Engineer: The target is the response regulatory domain of an uncharacterized 76.5 kDa protein from the phbC 3' region of Thiocystis violacea: RVLYLGSDQGLMRDLTALVEPKSVQLVQLGSASALAQELRRLAPEVVILDAAAVSVEGGLAAFLGTLYGGEAFHPRAICIARAGSGEDRMEQRLAALRAGAASYLVPPISVKRLASRVLRMC

The starting binder is this antibody Fv: VH: QVQLVQSGAEVKKPGASVKVSCKASGYTFTNYYINWVRQAPGQGLEWMGWIDPKRGTTNYAQKVQGRVTMTADTSTSTAYMDLRSLRSDDTAVYYCARSIVDSRGPTFSVWGQGTTVTVSS VL: DIVMTQTPLSLSVTPGQPASISCKSSQSLLSFDGNTFLYWYLQKPGQPPQLLIYKASNRASGVPDRFSGSGSGTDFTLKISRVEAEDVGIYYCMQDRELPVTFGQGTKVEIK

Backbone model:
Amino acid sequence: RVLYLGSDQGLMRDLTALVEPKSVQLVQLGSASALAQELRRLAPEVVILDAAAVSVEGGLAAFLGTLYGGEAFHPRAICIARAGSGEDRMEQRLAALRAGAASYLVPPISVKRLASRVLRMC
Amino acid sequence: QVQLVQSGAEVKKPGASVKVSCKASGYTFTNYYINWVRQAPGQGLEWMGWIDPKRGTTNYAQKVQGRVTMTADTSTSTAYMDLRSLRSDDTAVYYCARSIVDSRGPTFSVWGQGTTVTVSS
Amino acid sequence: DIVMTQTPLSLSVTPGQPASISCKSSQSLLSFDGNTFLYWYLQKPGQPPQLLIYKASNRASGVPDRFSGSGSGTDFTLKISRVEAEDVGIYYCMQDRELPVTFGQGTKVEIK
Repeated sequence: RVLYLGSDQGLMRDLTALVEPKSVQLVQLGSASALAQELRRLAPEVVILDAAAVSVEGGLAAFLGTLYGGEAFHPRAICIARAGSGEDRMEQRLAALRAGAASYLVPPISVKRLASRVLRMC
Repeated sequence: QVQLVQSGAEVKKPGASVKVSCKASGYTFTNYYINWVRQAPGQGLEWMGWIDPKRGTTNYAQKVQGRVTMTADTSTSTAYMDLRSLRSDDTAVYYCARSIVDSRGPTFSVWGQGTTVTVSS
Repeated sequence: DIVMTQTPLSLSVTPGQPASISCKSSQSLLSFDGNTFLYWYLQKPGQPPQLLIYKASNRASGVPDRFSGSGSGTDFTLKISRVEAEDVGIYYCMQDRELPVTFGQGTKVEIK
């Protein structure tokens, strides 16, 4: 089971078409505040985090610090940089990886490669 | 054959709540999202949110966040939209519509008949 | 939020003549896999919306071939080659490329 935190319906639909035939369930969440509850309820193997959906001071790295700072269960995180942000510098990528991200992706996204990565992590 | 049938018209006062039902038939209820879309008199269409009946997860439009609850009962193939703290500008026809979960086909192709909710003092 | 802007907002057409409706989105509706999440609906008086065109250019089942959709990126057009009396209503473009799902303002089509 995989959680997607973000608002990109094109990505959600394209990725669903690739992973659900392989018995991987993709679940979309619209807010970061819902994530903690759904992590406990759904116990996903992977979370996909869109930077646009993470509106916290310090960005993805700070969010990952909060996500991984508490509990025994830690899903693997695939992060997606904010398109057109000017924040896709090497520094932000490294900060996310240091904070525990398994991958950091910059749009445009190869949905096929993302699906393959998700399937390997499950 | 595929159908969404909604509950009947409601008249409410400001501050009350309304719960609209949407009963699905002719397809596997848990394979599609149910969206709620409203249309104020003489106005366009406004998406309110969706529910994933299989997983129980929801996504709400910001304008109604905090006042809306969308639920689904898979044993009766029925979705519900509960809107609280009603205001006069919530007067609208409320539609349910199913959407697909992948990129291969049409979406919002099956709509309920609409439920008129009138909020007046 | 992706803003969908339709022009014109109203159209009065002589039966048998063509009609054209423009829809512009504030952001590209193209997905990473090349799908365009733009849809056209007709809402006839007293009815729920009915799907005409999906993914910019594909006619839905049962929709007459006088309806065609075109465009890419942010600029889209619905054309009716010969308007008939049954085509009266309000036409909406919609995107579900990104949440929230958003609609254009609508274009009312009437017969002269």

How does it sit?

Analyst: All structures and binding effects here are computed, not measured, and numbering is sequential along each chain. Heavy CDR-H3 and light CDR-L1 meet the target helix carrying R13 and D14. In CDR-L3, light D96 and R97 form salt bridges with target R13 and D8, respectively. Heavy CDR-H2 rests on the target strand at V27 and Q28.

Engineer: Would ordering light E98->S give me a better binder?

Analyst: No, a predicted equivalent. This CDR-L3 glutamate packs and hydrogen-bonds with target S7, which serine only grazes. That side-chain contact seems dispensable. The start remains the working design.

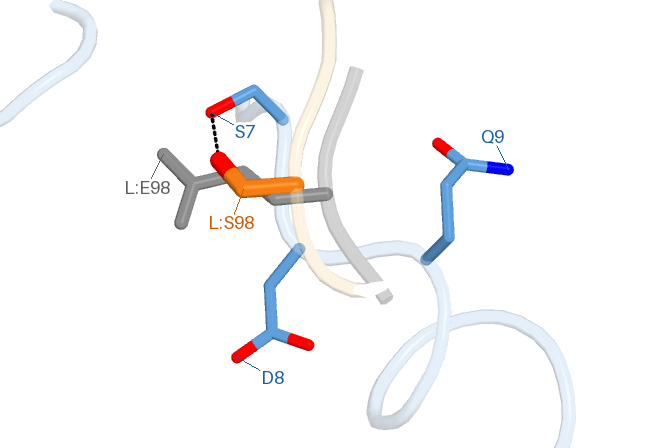
Light E98->S is shown with the old side chain gray, the new one orange, and target S7, D8 and Q9 blue. These views use one predicted model apiece and draw its polar contacts as dashes; the description keeps to bonds found in a majority of the models.

Engineer: Would light R97->K hurt binding?

Analyst: No real effect is predicted. Lysine keeps the salt bridge to target D8 and the backbone hydrogen bonds to Q9 and G10, so either positive side chain appears to serve. Arginine stays.

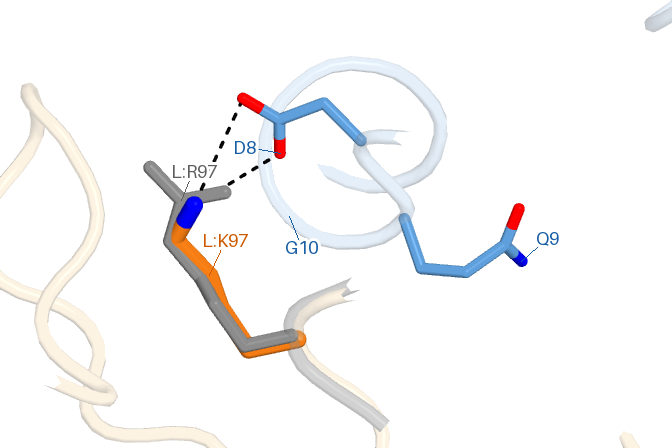
Light R97->K appears beside target D8, Q9 and G10.

Engineer: Is heavy D102->E something I'd regret ordering?

Analyst: Probably; predicted binding gets far worse. This CDR-H3 aspartate lies against target A17 and makes a backbone hydrogen bond with R13. Glutamate keeps the charge but is longer and may not fit beside the helix, though the variant cannot be placed reliably enough to tell. Aspartate stays.

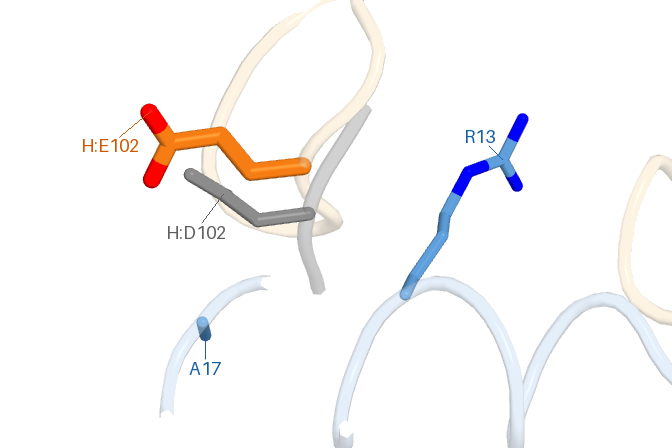
Heavy D102->E appears with target R13 and A17.

Engineer: Is heavy W50->H + light N35->Q enhancing, neutral or detrimental?

Analyst: Neutral, as computed, so neither is kept. In CDR-H2, histidine loses tryptophan's packing against target Q28; in CDR-L1, glutamine loses asparagine's hydrogen bond to target D14. Heavy N59 gains a hydrogen bond to the target Q28 backbone, which may partly compensate.

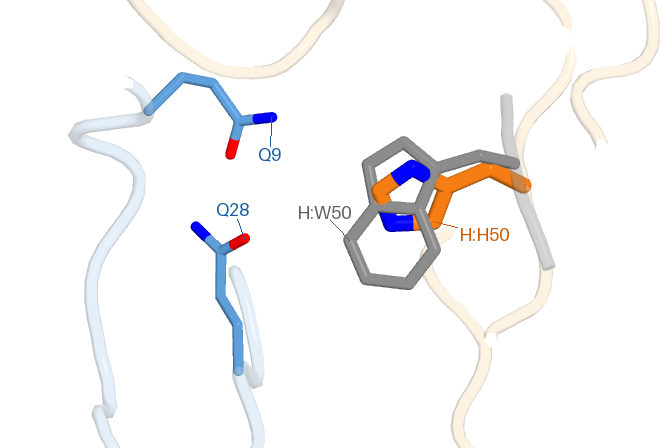
Heavy W50->H is drawn with target Q9 and Q28.

Engineer: Does light F32->L + light R97->S bind more tightly than the working design?

Analyst: No; modelled binding is far weaker, and both are dropped. The CDR-L1 phenylalanine covers target P107, P108, I109 and V111, while the arginine pairs with target D8. Losing ring and charge together could loosen both loops, but the variant has no dependable pose, and neither replacement can be blamed alone.

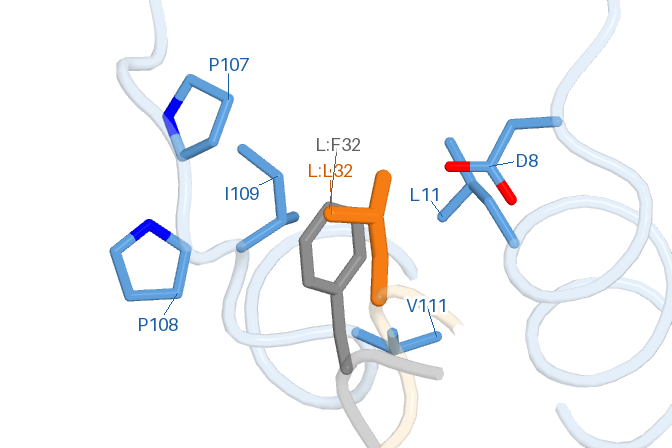
Light F32->L is laid onto the earlier design's pose, near target P107, P108, I109 and V111.

Engineer: Would light F32->Y give me a better binder?

Analyst: Yes, a better one is predicted, and it becomes the working design. Tyrosine keeps a ring against target P108 and I109 but gives up P107 and V111. Its hydroxyl may suit the polar edge of this patch, although these contacts do not explain the gain.

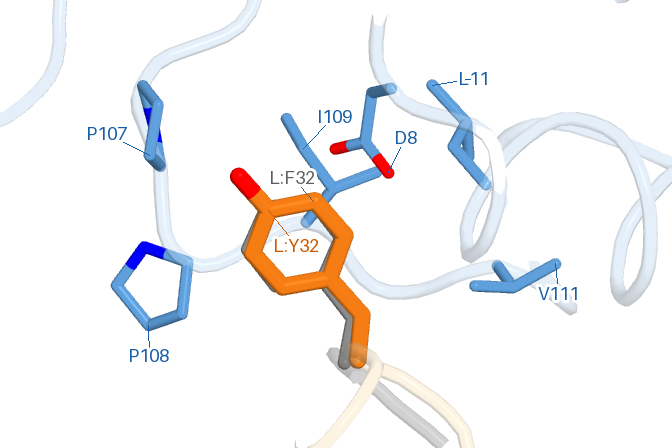
Light F32->Y appears among target D8, L11, P107, P108, I109 and V111.

Engineer: Would light Y39->R hurt how the binder sticks?

Analyst: Yes, it's predicted to hurt badly. This CDR-L1 tyrosine hydrogen-bonds to target R13. Arginine would bring a positive charge toward another, so repulsion is a plausible cause, though no trustworthy bound arrangement emerges. Tyrosine stays.

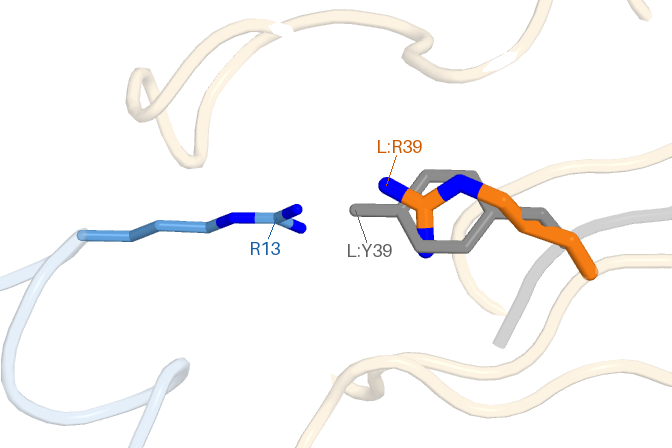
Light Y39->R is drawn with target R13.

Engineer: Would I regret ordering light D33->L?

Analyst: No, it improves predicted binding and joins the working design. The CDR-L1 aspartate touches target V111 but sits close to the equally negative D14. Leucine still contacts both, adds a backbone hydrogen bond with D14, and reaches target L18 and K112. It probably relieves repulsion while covering more nonpolar surface. Next door, light Y32 gains a hydrogen bond to target D8.

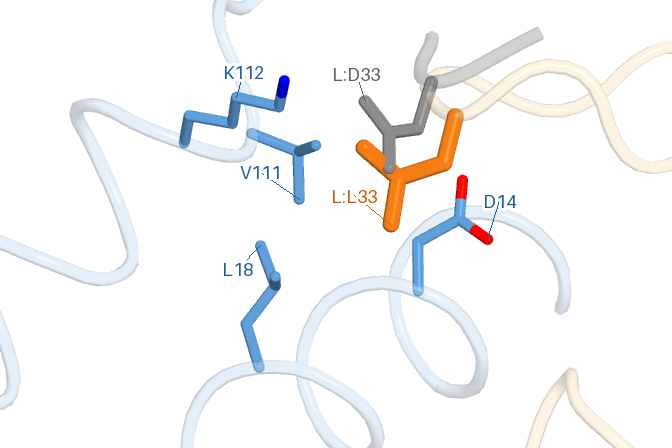
Light D33->L appears among target D14, L18, V111 and K112.

Engineer: How would you classify light Y32->L?

Analyst: Strongly detrimental in the prediction, so tyrosine stays. Leucine touches target I109 and V111 and keeps the backbone bond with D14, but loses tyrosine's hydrogen bond to D8 and its packing against D8, G10 and L11. A flat ring seems to fill this site better than a shorter, branched side chain.

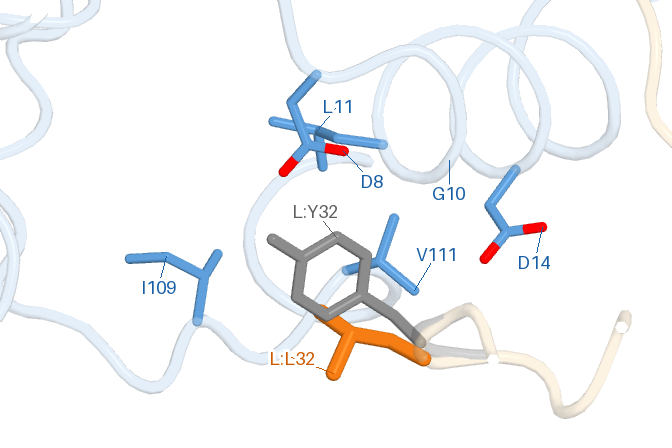
Light Y32->L is shown with target D8, G10, L11, D14, I109 and V111.

Engineer: Does the heavy T107->Q variant bind more tightly?

Analyst: Yes, it is expected to, and it is carried forward. The CDR-H3 threonine scarcely reaches target R13, whereas glutamine lies against it. The extra reach apparently outweighs losing heavy D102's backbone bond with R13 and heavy N59's contact with target G30.

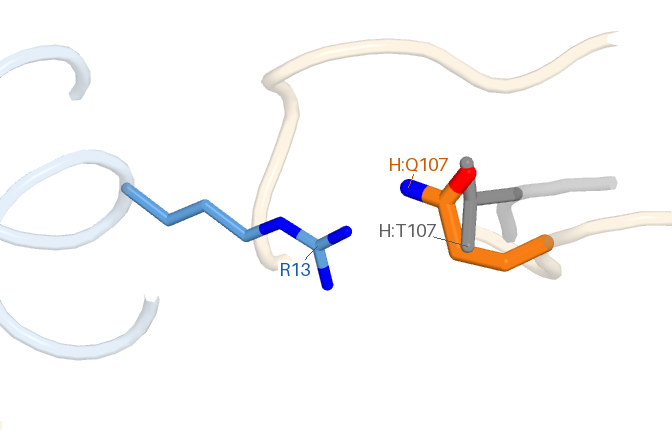
Heavy T107->Q appears beside target R13.

Engineer: Would light N35->R + light D96->K improve on what I have now?

Analyst: No, it gives a far worse predicted binder, and both are discarded. Light N35 only brushes target D14, but light D96 forms a salt bridge with target R13. Reversing that charge plausibly turns attraction into repulsion, though the variant's placement is uncertain and the replacements are not separated.

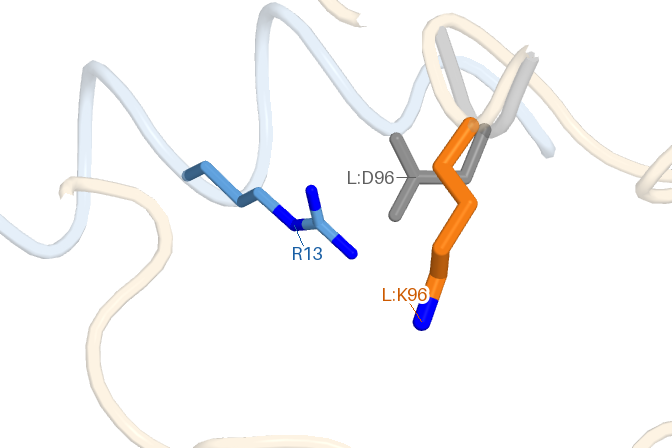
Light D96->K is laid onto the earlier design's pose beside target R13.

Engineer: Would heavy R55->F + heavy I100->P hurt binding?

Analyst: No, it's predicted to help, and both enter the working design. In CDR-H2, phenylalanine gives up arginine's hydrogen bond to target Q25, keeps the packing against Q25 and V27 and the backbone bond with R41, and adds R1 and L42. In CDR-H3, isoleucine hardly meets target R13, and proline makes no lasting contact. Meanwhile, heavy R104 gains a salt bridge to target E20, and heavy Q107 a hydrogen bond to target R13. The ring may suit the partly nonpolar patch while proline shapes its loop, but the credit cannot be divided.

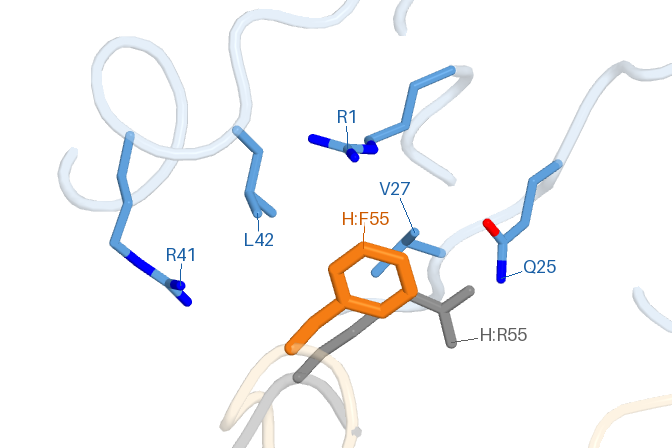
Heavy R55->F appears among target R1, Q25, V27, R41 and L42.

Engineer: Is heavy Q107->Y + light L99->S an order I'd regret?

Analyst: Probably; computed binding gets worse, so neither is kept. Tyrosine still leans on target R13 but loses glutamine's hydrogen bond. In CDR-L3, serine retains leucine's backbone bond to target S7 and its contacts with S7 and Q9, with less bulk. Either the lost bond or the smaller side chain could be responsible.

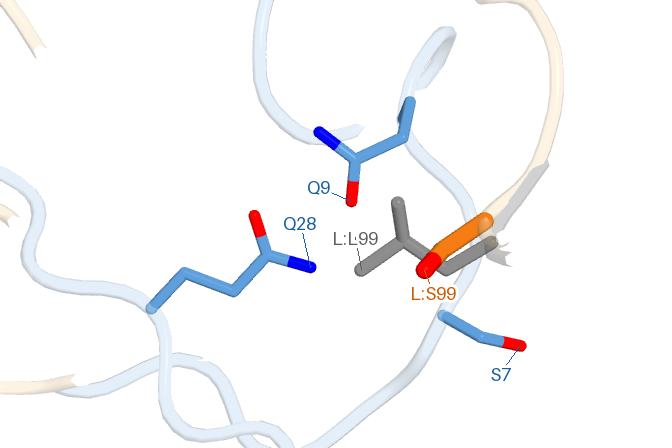
Light L99->S is drawn with target S7, Q9 and Q28.

Engineer: Is heavy N59->V + light Y32->H enhancing, neutral or detrimental?

Analyst: Neutral by prediction, leaving the working design unchanged. In CDR-H2, valine touches target G30 as asparagine does. Histidine loses tyrosine's contacts with target D8, G10 and L11, keeps D14 and V111, and hydrogen-bonds to the I109 backbone. Another polar ring seems acceptable, at least in this pairing.

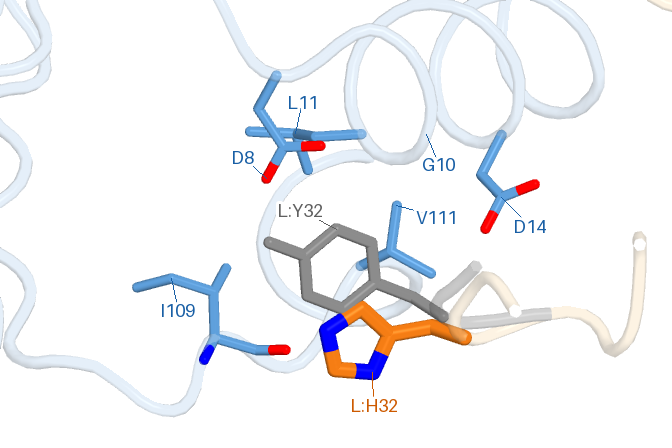
Light Y32->H appears with target D8, G10, L11, D14, I109 and V111.

Engineer: Does heavy T57->L + light L33->R bind more tightly?

Analyst: No, modelled binding is essentially unchanged, and neither is adopted. In CDR-H2, leucine keeps threonine's contact with target L29 and adds E38 and L42. Arginine holds target D14 and L18 but loses V111 and K112. Gains and losses may cancel, or both may be small.

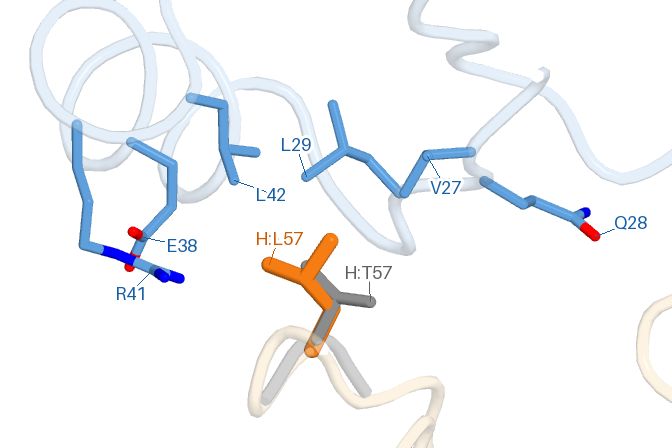
Heavy T57->L is shown near target L29, E38 and L42.

Engineer: Would ordering heavy S103->V get me a better binder?

Analyst: No, an equivalent one is expected, so serine stays. Both side chains rest against target R13 from CDR-H3, which suggests the hydroxyl adds little in this design.

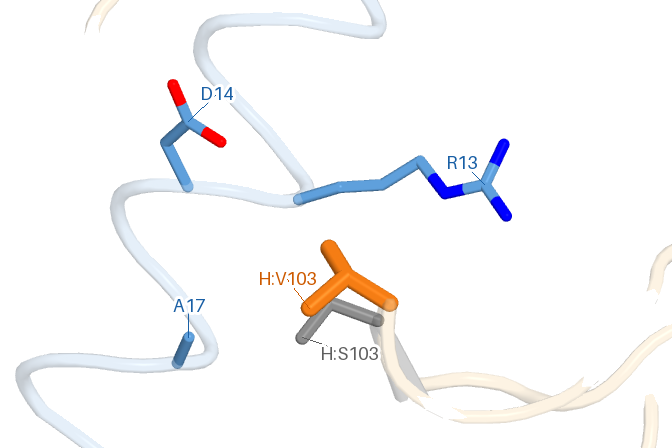
Heavy S103->V appears with target R13, D14 and A17.

Engineer: Would light S31->N hurt how it sticks?

Analyst: Yes, it's predicted to hurt, and serine is retained. Asparagine keeps this CDR-L1 position's hydrogen bond to target D14, and also packs against G10 and bonds to its backbone. The added contacts leave the decline unexplained.

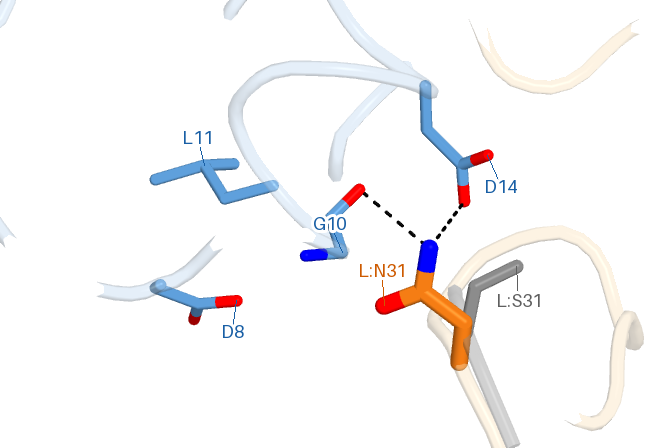
Light S31->N is drawn with target D8, G10, L11 and D14.

Engineer: Which design ranks best overall?

Analyst: The one carrying light F32->Y + light D33->L + heavy T107->Q + heavy R55->F + heavy I100->P. Its predicted binding is far better than the start's, with a confidently modelled interface. Its sequence is: VH: QVQLVQSGAEVKKPGASVKVSCKASGYTFTNYYINWVRQAPGQGLEWMGWIDPKFGTTNYAQKVQGRVTMTADTSTSTAYMDLRSLRSDDTAVYYCARSPVDSRGPQFSVWGQGTTVTVSS VL: DIVMTQTPLSLSVTPGQPASISCKSSQSLLSYLGNTFLYWYLQKPGQPPQLLIYKASNRASGVPDRFSGSGSGTDFTLKISRVEAEDVGIYYCMQDRELPVTFGQGTKVEIK

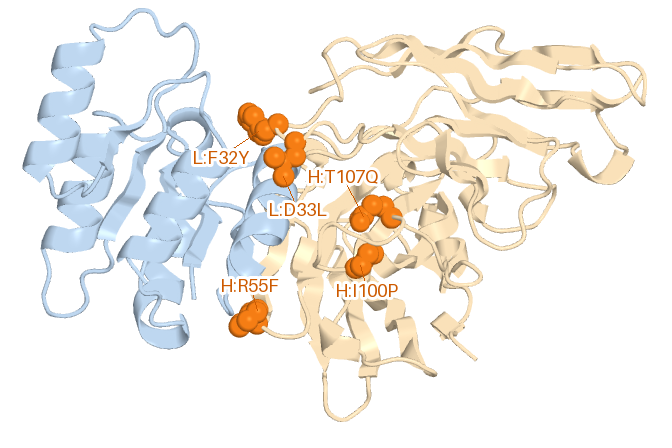
The whole final complex shows the target in pale blue, the binder in pale orange, and side chains that differ from the start as orange spheres.

Engineer: What does this target want from a binder?

Analyst: The predictions favor surrounding target R13 with an acid at light 96, tyrosine at light 39 and glutamine at heavy 107. Near target D8, they favor a positive side chain at light 97 and a polar ring such as tyrosine at light 32. Beside target D14, they prefer serine at light 31 and leucine over aspartate at light 33. Phenylalanine at heavy 55, against target V27 and L42, is favored together with proline at heavy 100.

They argue against positive charge facing target R13, negative charge beside target D14, and leucine at light 32. Even modest enlargement, to glutamate at heavy 102 or asparagine at light 31, is predicted to cost binding.